The target is the molybdopterin synthase sulfur carrier subunit from Trebouxiophyceae.

Target sequence: MTTGCVTVLFFARGRELAGVSQIAVKLQDAADTKQLLKYVLSKYPKLSEIVASTVLSLNQEYLDVDKSVPLKDGDEVAVIPPVSGG

Starting binder: PEFLKGASRDERFHFRMFLKLLGKEFPEKVRSEAVQERLFRIFIRYYRAGMMNPMPSEAMLREAIRFLNQ

Co-folded model of the target and the binder:
């Protein structure tokens, strides 16, 4: 049984497109960072506008785009788009 | 800390990320509040000039590392 929650933080344009500054996601709905991104994009489809220019972080560490990392209760994942447009 | 008063939510978050990144190479120095204050002054100049996209720029990192090597 997978129990617990991960906090997802939204910043800049990501906060605007999601309409909230953070959400909680149950581990049963996303067990790793790849599943989490997929879940977030399904719930907030407007985020697809920025996903190519966005970096994720796990517990204040930048994530490589190619890596999926297992999540645990209390993990914090940030959705970090560019601060200025490009 | 007093030097973070007036920093936005986004600014504080990005600064914590910056400190954690630098802490991998300078773990002892980044614990000092005096060092953190100077690092914040470097960080915020580049951040507010739009030089975070979304990761710290090379220029920002070079200046911080130069300071930490003093």
């Amino acid at each position: 049984m997978t129990t617990g929650c991960v906090t997802v933080l939204f910043f800049a344009r990501g906060r605007e497109l999601a309409g909230v500054s953070q959400i909680a996601v149950k581990l049963q709905d996303a067990a790793d960072t790849k599943q989490l991104l997929k879940y977030v994009l399904s719930k907030y489809p407007k985020l697809s506008e920025i996903v190519a220019s966005t970096v994720l972080s796990l517990n204040q560490e930048y994530l490589d785009v190619d890596k999926s990392v297992p999540l645990k209760d209390g993990d914090e994942v940030a959705v970090i788009p560019p601060v200025s447009g490009g | 800390p007093e030097f973070l008063k007036g920093a936005s939510r986004d600014e504080r978050f990005h600064f914590r990320m910056f400190l954690k990144l630098l802490g991998k190479e300078f773990p002892e120095k980044v614990r000092s509040e005096a060092v953190q204050e100077r690092l914040f002054r470097i960080f915020i100049r580049y951040y507010r000039a739009g030089m975070m996209n979304p990761m710290p720029s090379e220029a920002m990192l070079r200046e911080a590392i130069r300071f930490l090597n003093q």

All structures and binding outcomes here come from computed models of the complex, not from measurements.

## Trial 1: M55W

Is M55W an upgrade or a downgrade for predicted binding? A large downgrade. The binder's loop residue M55 rests against the target's Y62, and with tryptophan there the binder has no reliable modelled placement. The rigid double ring may be too bulky, though there are no new contacts to confirm it. The starting design remains the running best.

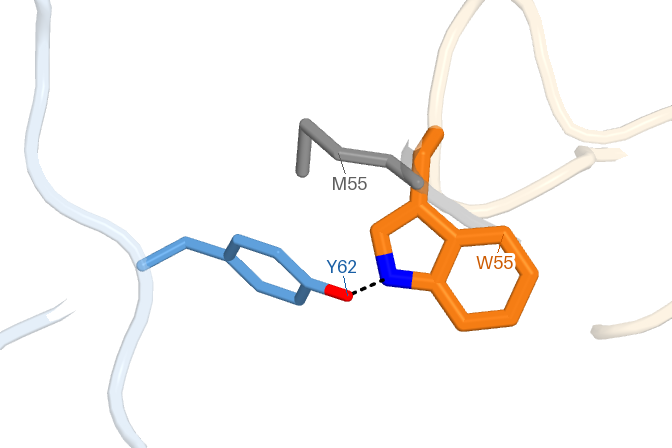
M55W beside target Y62, with the old side chain in gray, the new one in orange and the target in blue. Here and below, any dashes link polar atoms that lie close in one sampled model; the description keeps to bonds found in a majority of the models.

## Trial 2: F13Y

After F13Y, does predicted binding go down? No, it goes up, and the change is kept. In the binder's first helix, F13 lies against target F11, A78 and I80. Tyrosine keeps F11 and A78, trades I80 for L9, Q60 and E76, and hydrogen-bonds to E76. A ring with a polar tip seems to suit this partly oily, partly polar patch.

Elsewhere, binder M17 shifts from target S57 to I80, and binder M52 settles against target V83, forming a hydrogen bond between their backbones.

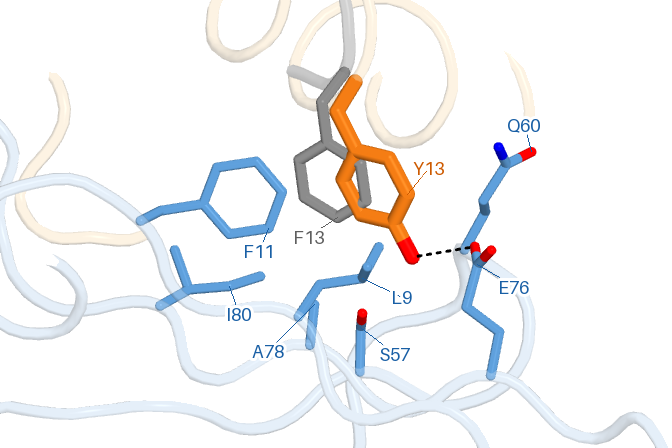
F13Y among target L9, F11, Q60, E76, A78 and I80.

## Trial 3: M17V

Compared with the running best, does M17V improve predicted binding? Yes, it does, and it is carried forward. In the first helix, methionine reaches target Q60, Y62 and I80, while the shorter valine keeps only Q60 and Y62. Binder Y13 switches its hydrogen bond from target E76 to S57, and binder K20 picks up a salt bridge to target E61. Perhaps a compact side chain lets its neighbours seat better.

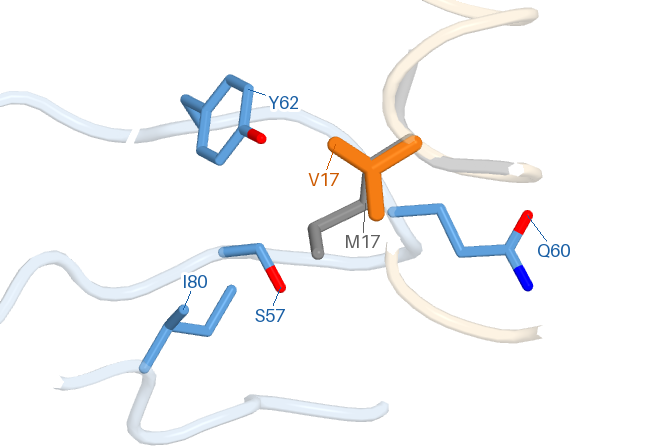
M17V with target S57, Q60, Y62 and I80.

## Trial 4: Y13D

Is Y13D a favourable change? No, it is predicted to be strongly unfavourable, so tyrosine stays. Binder Y13 touches target L9, F11, Q60 and A78 and hydrogen-bonds to S57, whereas aspartate yields no convincing complex. It probably fails by removing the ring and bringing a charge to a surface where shedding water is costly.

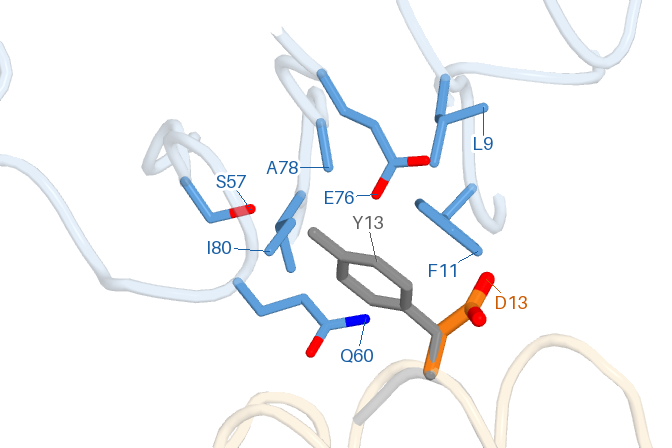
Y13D laid onto the earlier design's pose, with target L9, F11, S57, Q60 and A78.

## Trial 5: D10M/A49Y

Would you call D10M/A49Y an upgrade or a downgrade? A predicted downgrade, and neither change is kept. D10, in the first helix, touches target F11, hydrogen-bonds to the backbone of A12 and forms a salt bridge with R15. Methionine retains only F11. Position 49, in the binder's second helix, has no lasting contact either way.

Binder Y13 gains target I80 and binder H14 bonds to target Y62, but the binder's loop loses its M52 and P54 contacts with target V83 and P81, respectively. Losing aspartate's polar bonds is a plausible cause, though the two changes cannot be separated.

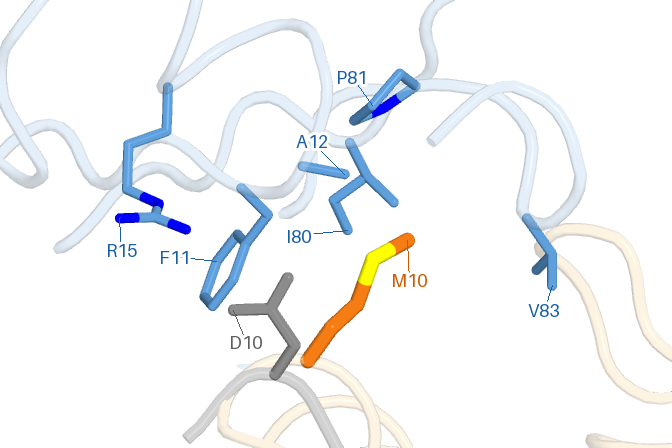
D10M with target F11, A12 and R15.

## Trial 6: M55K/S57P

Does predicted binding fall after M55K/S57P? No, it rises sharply, and both changes join the running best. In the binder's loop, M55 touches target V55 and Y62, while lysine touches only Y62. Binder position 57 has no stable contact before or after, so the contacts do not explain the gain. Proline may stiffen the loop, and lysine may suit a partly exposed site, but neither can be credited alone.

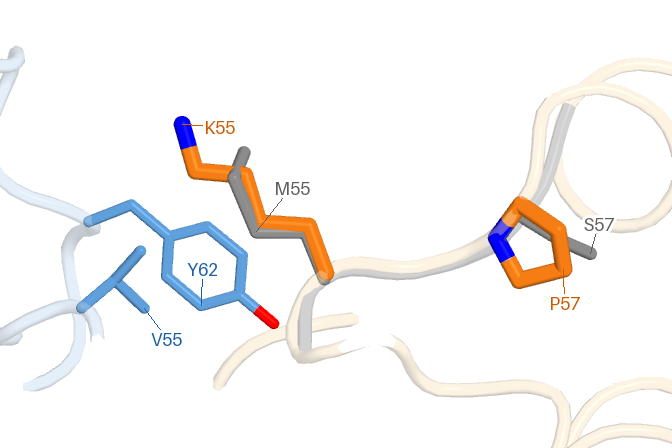
M55K/S57P with target V55 and Y62.

## Trial 7: M52A

Does M52A improve on the running best? No, predicted binding declines steeply, and methionine stays. Loop residue M52 leans on target V83 and shares a backbone hydrogen bond with it. Alanine loses both, and binder P54 leaves target P81. New contacts, from binder H14 to target I80 and binder N53 to the backbone of V83, do not compensate. The methionine side chain probably holds the loop where the backbones can pair.

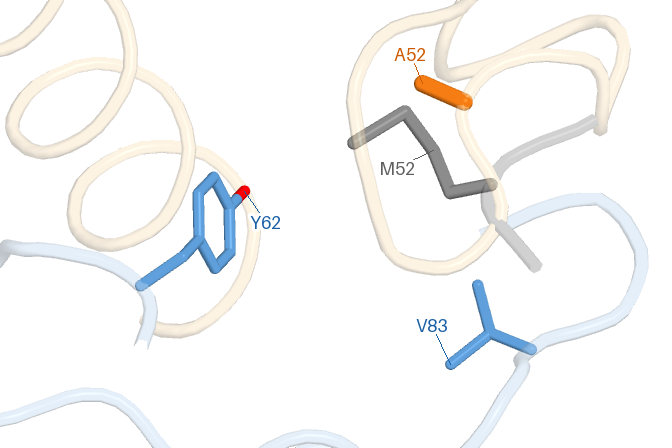
M52A with target Y62 and V83.

## Trial 8: N53W

Is N53W favourable for binding? No, the prediction is very unfavourable, and it is dropped. Loop residue N53 only grazes target P82, while tryptophan presses on both S53 and P82 of the target. However, binder M52 loses its hold on target V83, and binder D10 its hydrogen bond to target A12. Making room for the ring appears to disturb more valuable contacts.

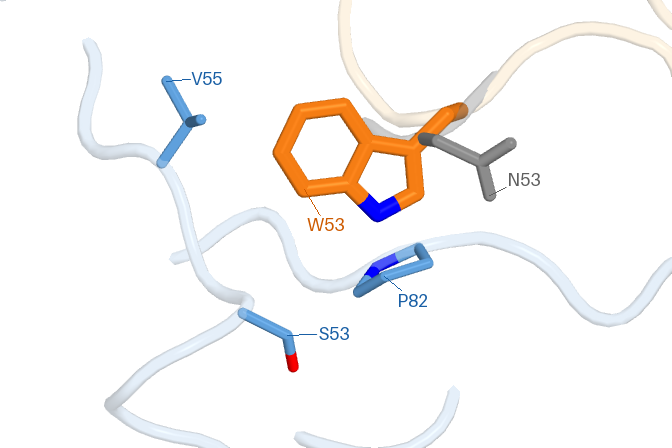
N53W with target S53, V55 and P82.

## Trial 9: K55W

Is K55W a step up or a step down? A long step down in predicted binding, so lysine stays. Binder K55 lies against target Y62, but the tryptophan variant cannot be placed with confidence. Tryptophan has now fared badly here in two backgrounds, suggesting that this loop site prefers a slender, flexible chain.

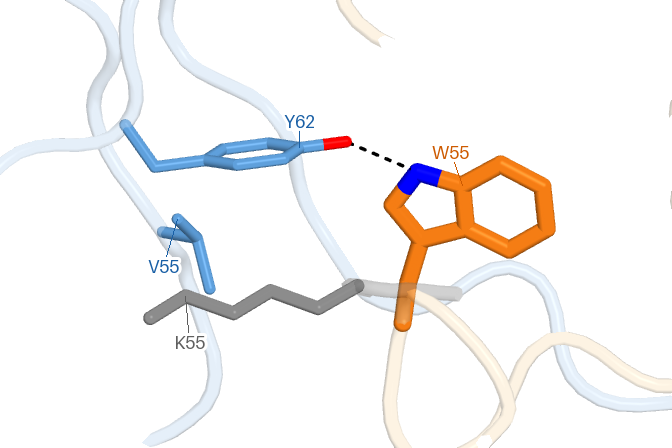
K55W with target V55 and Y62.

## Trial 10: K24A

After K24A, does predicted binding drop? No, it stays about level, and the running best is unchanged. K24, in the first helix, forms a salt bridge with target E61, which alanine cannot make. That bridge seems to add little, perhaps because binder K20 already pairs with E61.

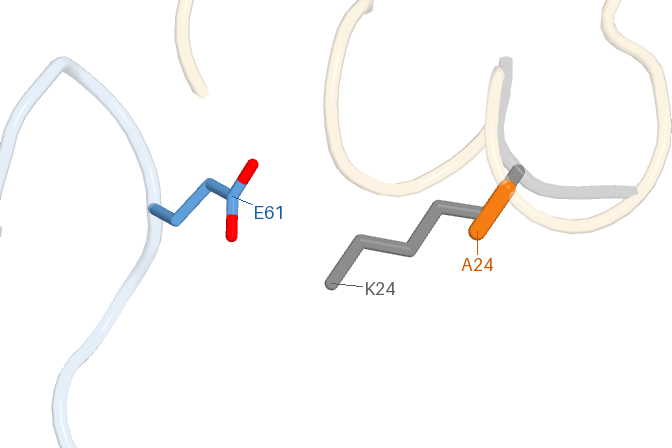
K24A with target E61.

## Trial 11: K24T

Against the running best, is K24T an improvement? No, predicted binding is roughly on a par, and K24 remains. Threonine also gives up the bridge to target E61 and makes no lasting contact in its place. With a small polar residue behaving like a small nonpolar one, this position looks tolerant.

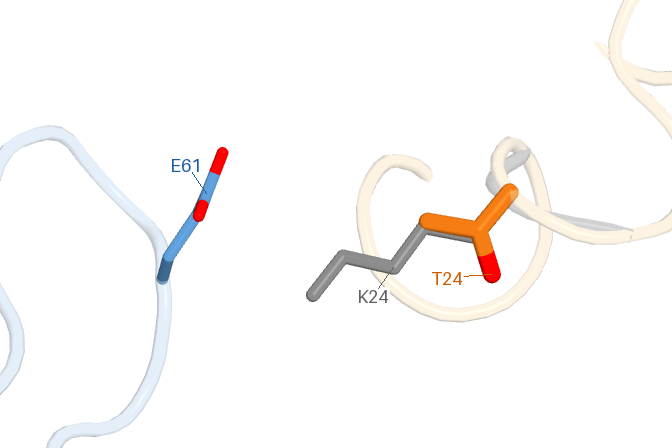
K24T with target E61.

## Trial 12: P56D

Would you expect P56D to be favourable? It is predicted to be highly unfavourable, and proline stays. Loop residue P56 sits against target Y62, and with aspartate no dependable complex emerges. Proline offers an aromatic ring a nonpolar surface and restrains the backbone, and aspartate probably forfeits both benefits.

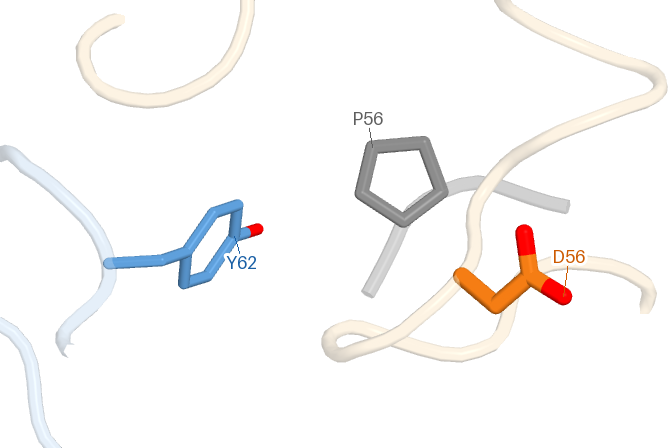
P56D laid onto the earlier design's pose, with target Y62.

## Trial 13: M52N

Is M52N an upgrade or a downgrade? A large predicted downgrade, and it is not kept. Like alanine, asparagine loses both the packing and the backbone bond with target V83. Binder Y47 also leaves V83, and binder P54 leaves target P81, although binder N53 moves onto V83 and binder H14 onto target I80. Both replacements suggest that the loop needs a long, nonpolar anchor here.

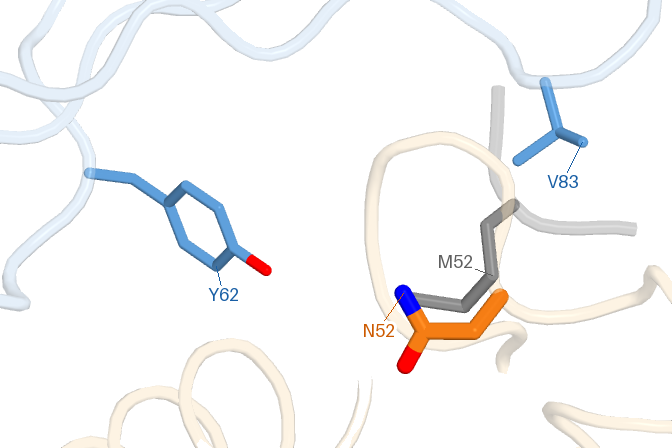
M52N with target Y62 and V83.

## Trial 14: P54W

Does predicted binding go down with P54W? Yes, a long way, so proline is retained. Loop residue P54 nestles against target V55, I80 and P81. Tryptophan keeps V55 and gains Y62, including a hydrogen bond involving the backbone, but abandons I80 and P81. Binder M52 also comes away from target V83, so the larger ring probably displaces the loop.

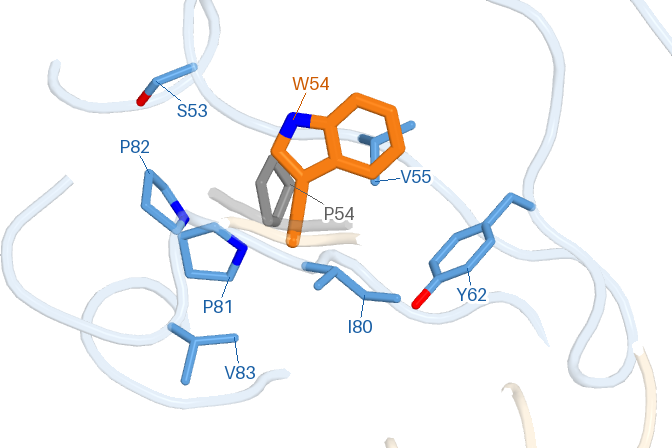
P54W with target V55, Y62, I80, P81 and V83.

## Trial 15: G50L

Does G50L do better than the running best? No, predicted binding declines, and glycine stays. G50, in the binder's loop, only brushes V83, S84 and G85 in the target's tail. Leucine makes fuller contact with V83 and S84, while binder H14 gains target F11 and binder P54 gains target P82. These added contacts do not explain the decline; the loop may need a backbone shape that glycine adopts more easily.

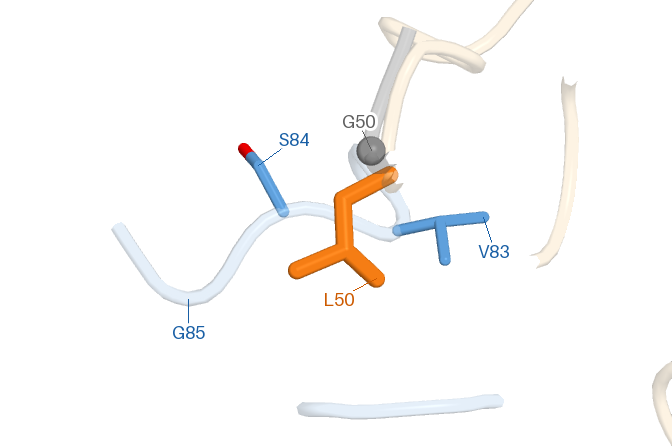
G50L with target V83, S84 and G85.

## Trial 16: D10W/Y47F

Is D10W/Y47F a favourable pair of changes? No, it is strongly unfavourable in the model, and neither is kept. Tryptophan at binder position 10 spreads over target F11, A12, I80, P81 and V83, but loses aspartate's salt bridge to R15 and hydrogen bond to A12. In the second helix, F47 touches target V83 as tyrosine does, and binder H14 now joins it. As in trial 5, the lost polar bonds are a likely cause, though a second change again prevents certainty.

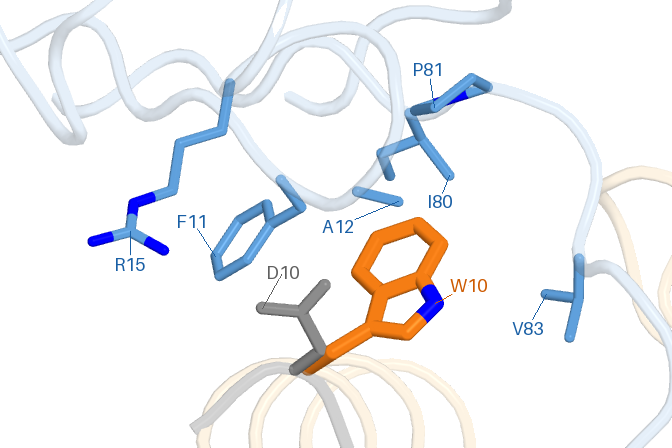
D10W with target F11, A12, R15, I80, P81 and V83.

## The overall best design

The best design carries F13Y/M17V/M55K/S57P. It is predicted to bind far better than the start, with a confidently modelled interface.

Final binder: PEFLKGASRDERYHFRVFLKLLGKEFPEKVRSEAVQERLFRIFIRYYRAGMMNPKPPEAMLREAIRFLNQ

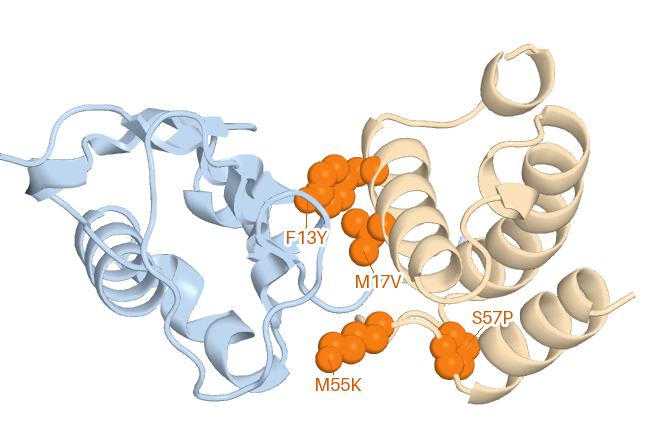
The whole final complex, with the target in pale blue, the binder in pale orange and the F13Y/M17V/M55K/S57P side chains as orange spheres.

## What this target wants

Along the binder's first helix, the predictions favour tyrosine at 13, with its ring against target F11 and a polar partner for its hydroxyl, and a compact valine at 17 beside target Q60 and Y62. Aspartate at 10, facing target R15, appears worth keeping, although it is only ever replaced alongside another change. Binder R9, R16 and K20 also make contact but are untested, while position 24 can lose its charge at little predicted cost.

In the binder's loop, the predictions favour methionine at 52 against target V83, proline at 54 against target V55, I80 and P81, and proline at 56 against target Y62. They also favour glycine at 50, and lysine at 55 together with proline at 57.

They argue against tryptophan at 53, 54 or 55, aspartate at 13 or 56, and short side chains at 52. Extra contact from a bigger residue is no promise of better predicted binding, especially when it costs the backbone pairing with target V83.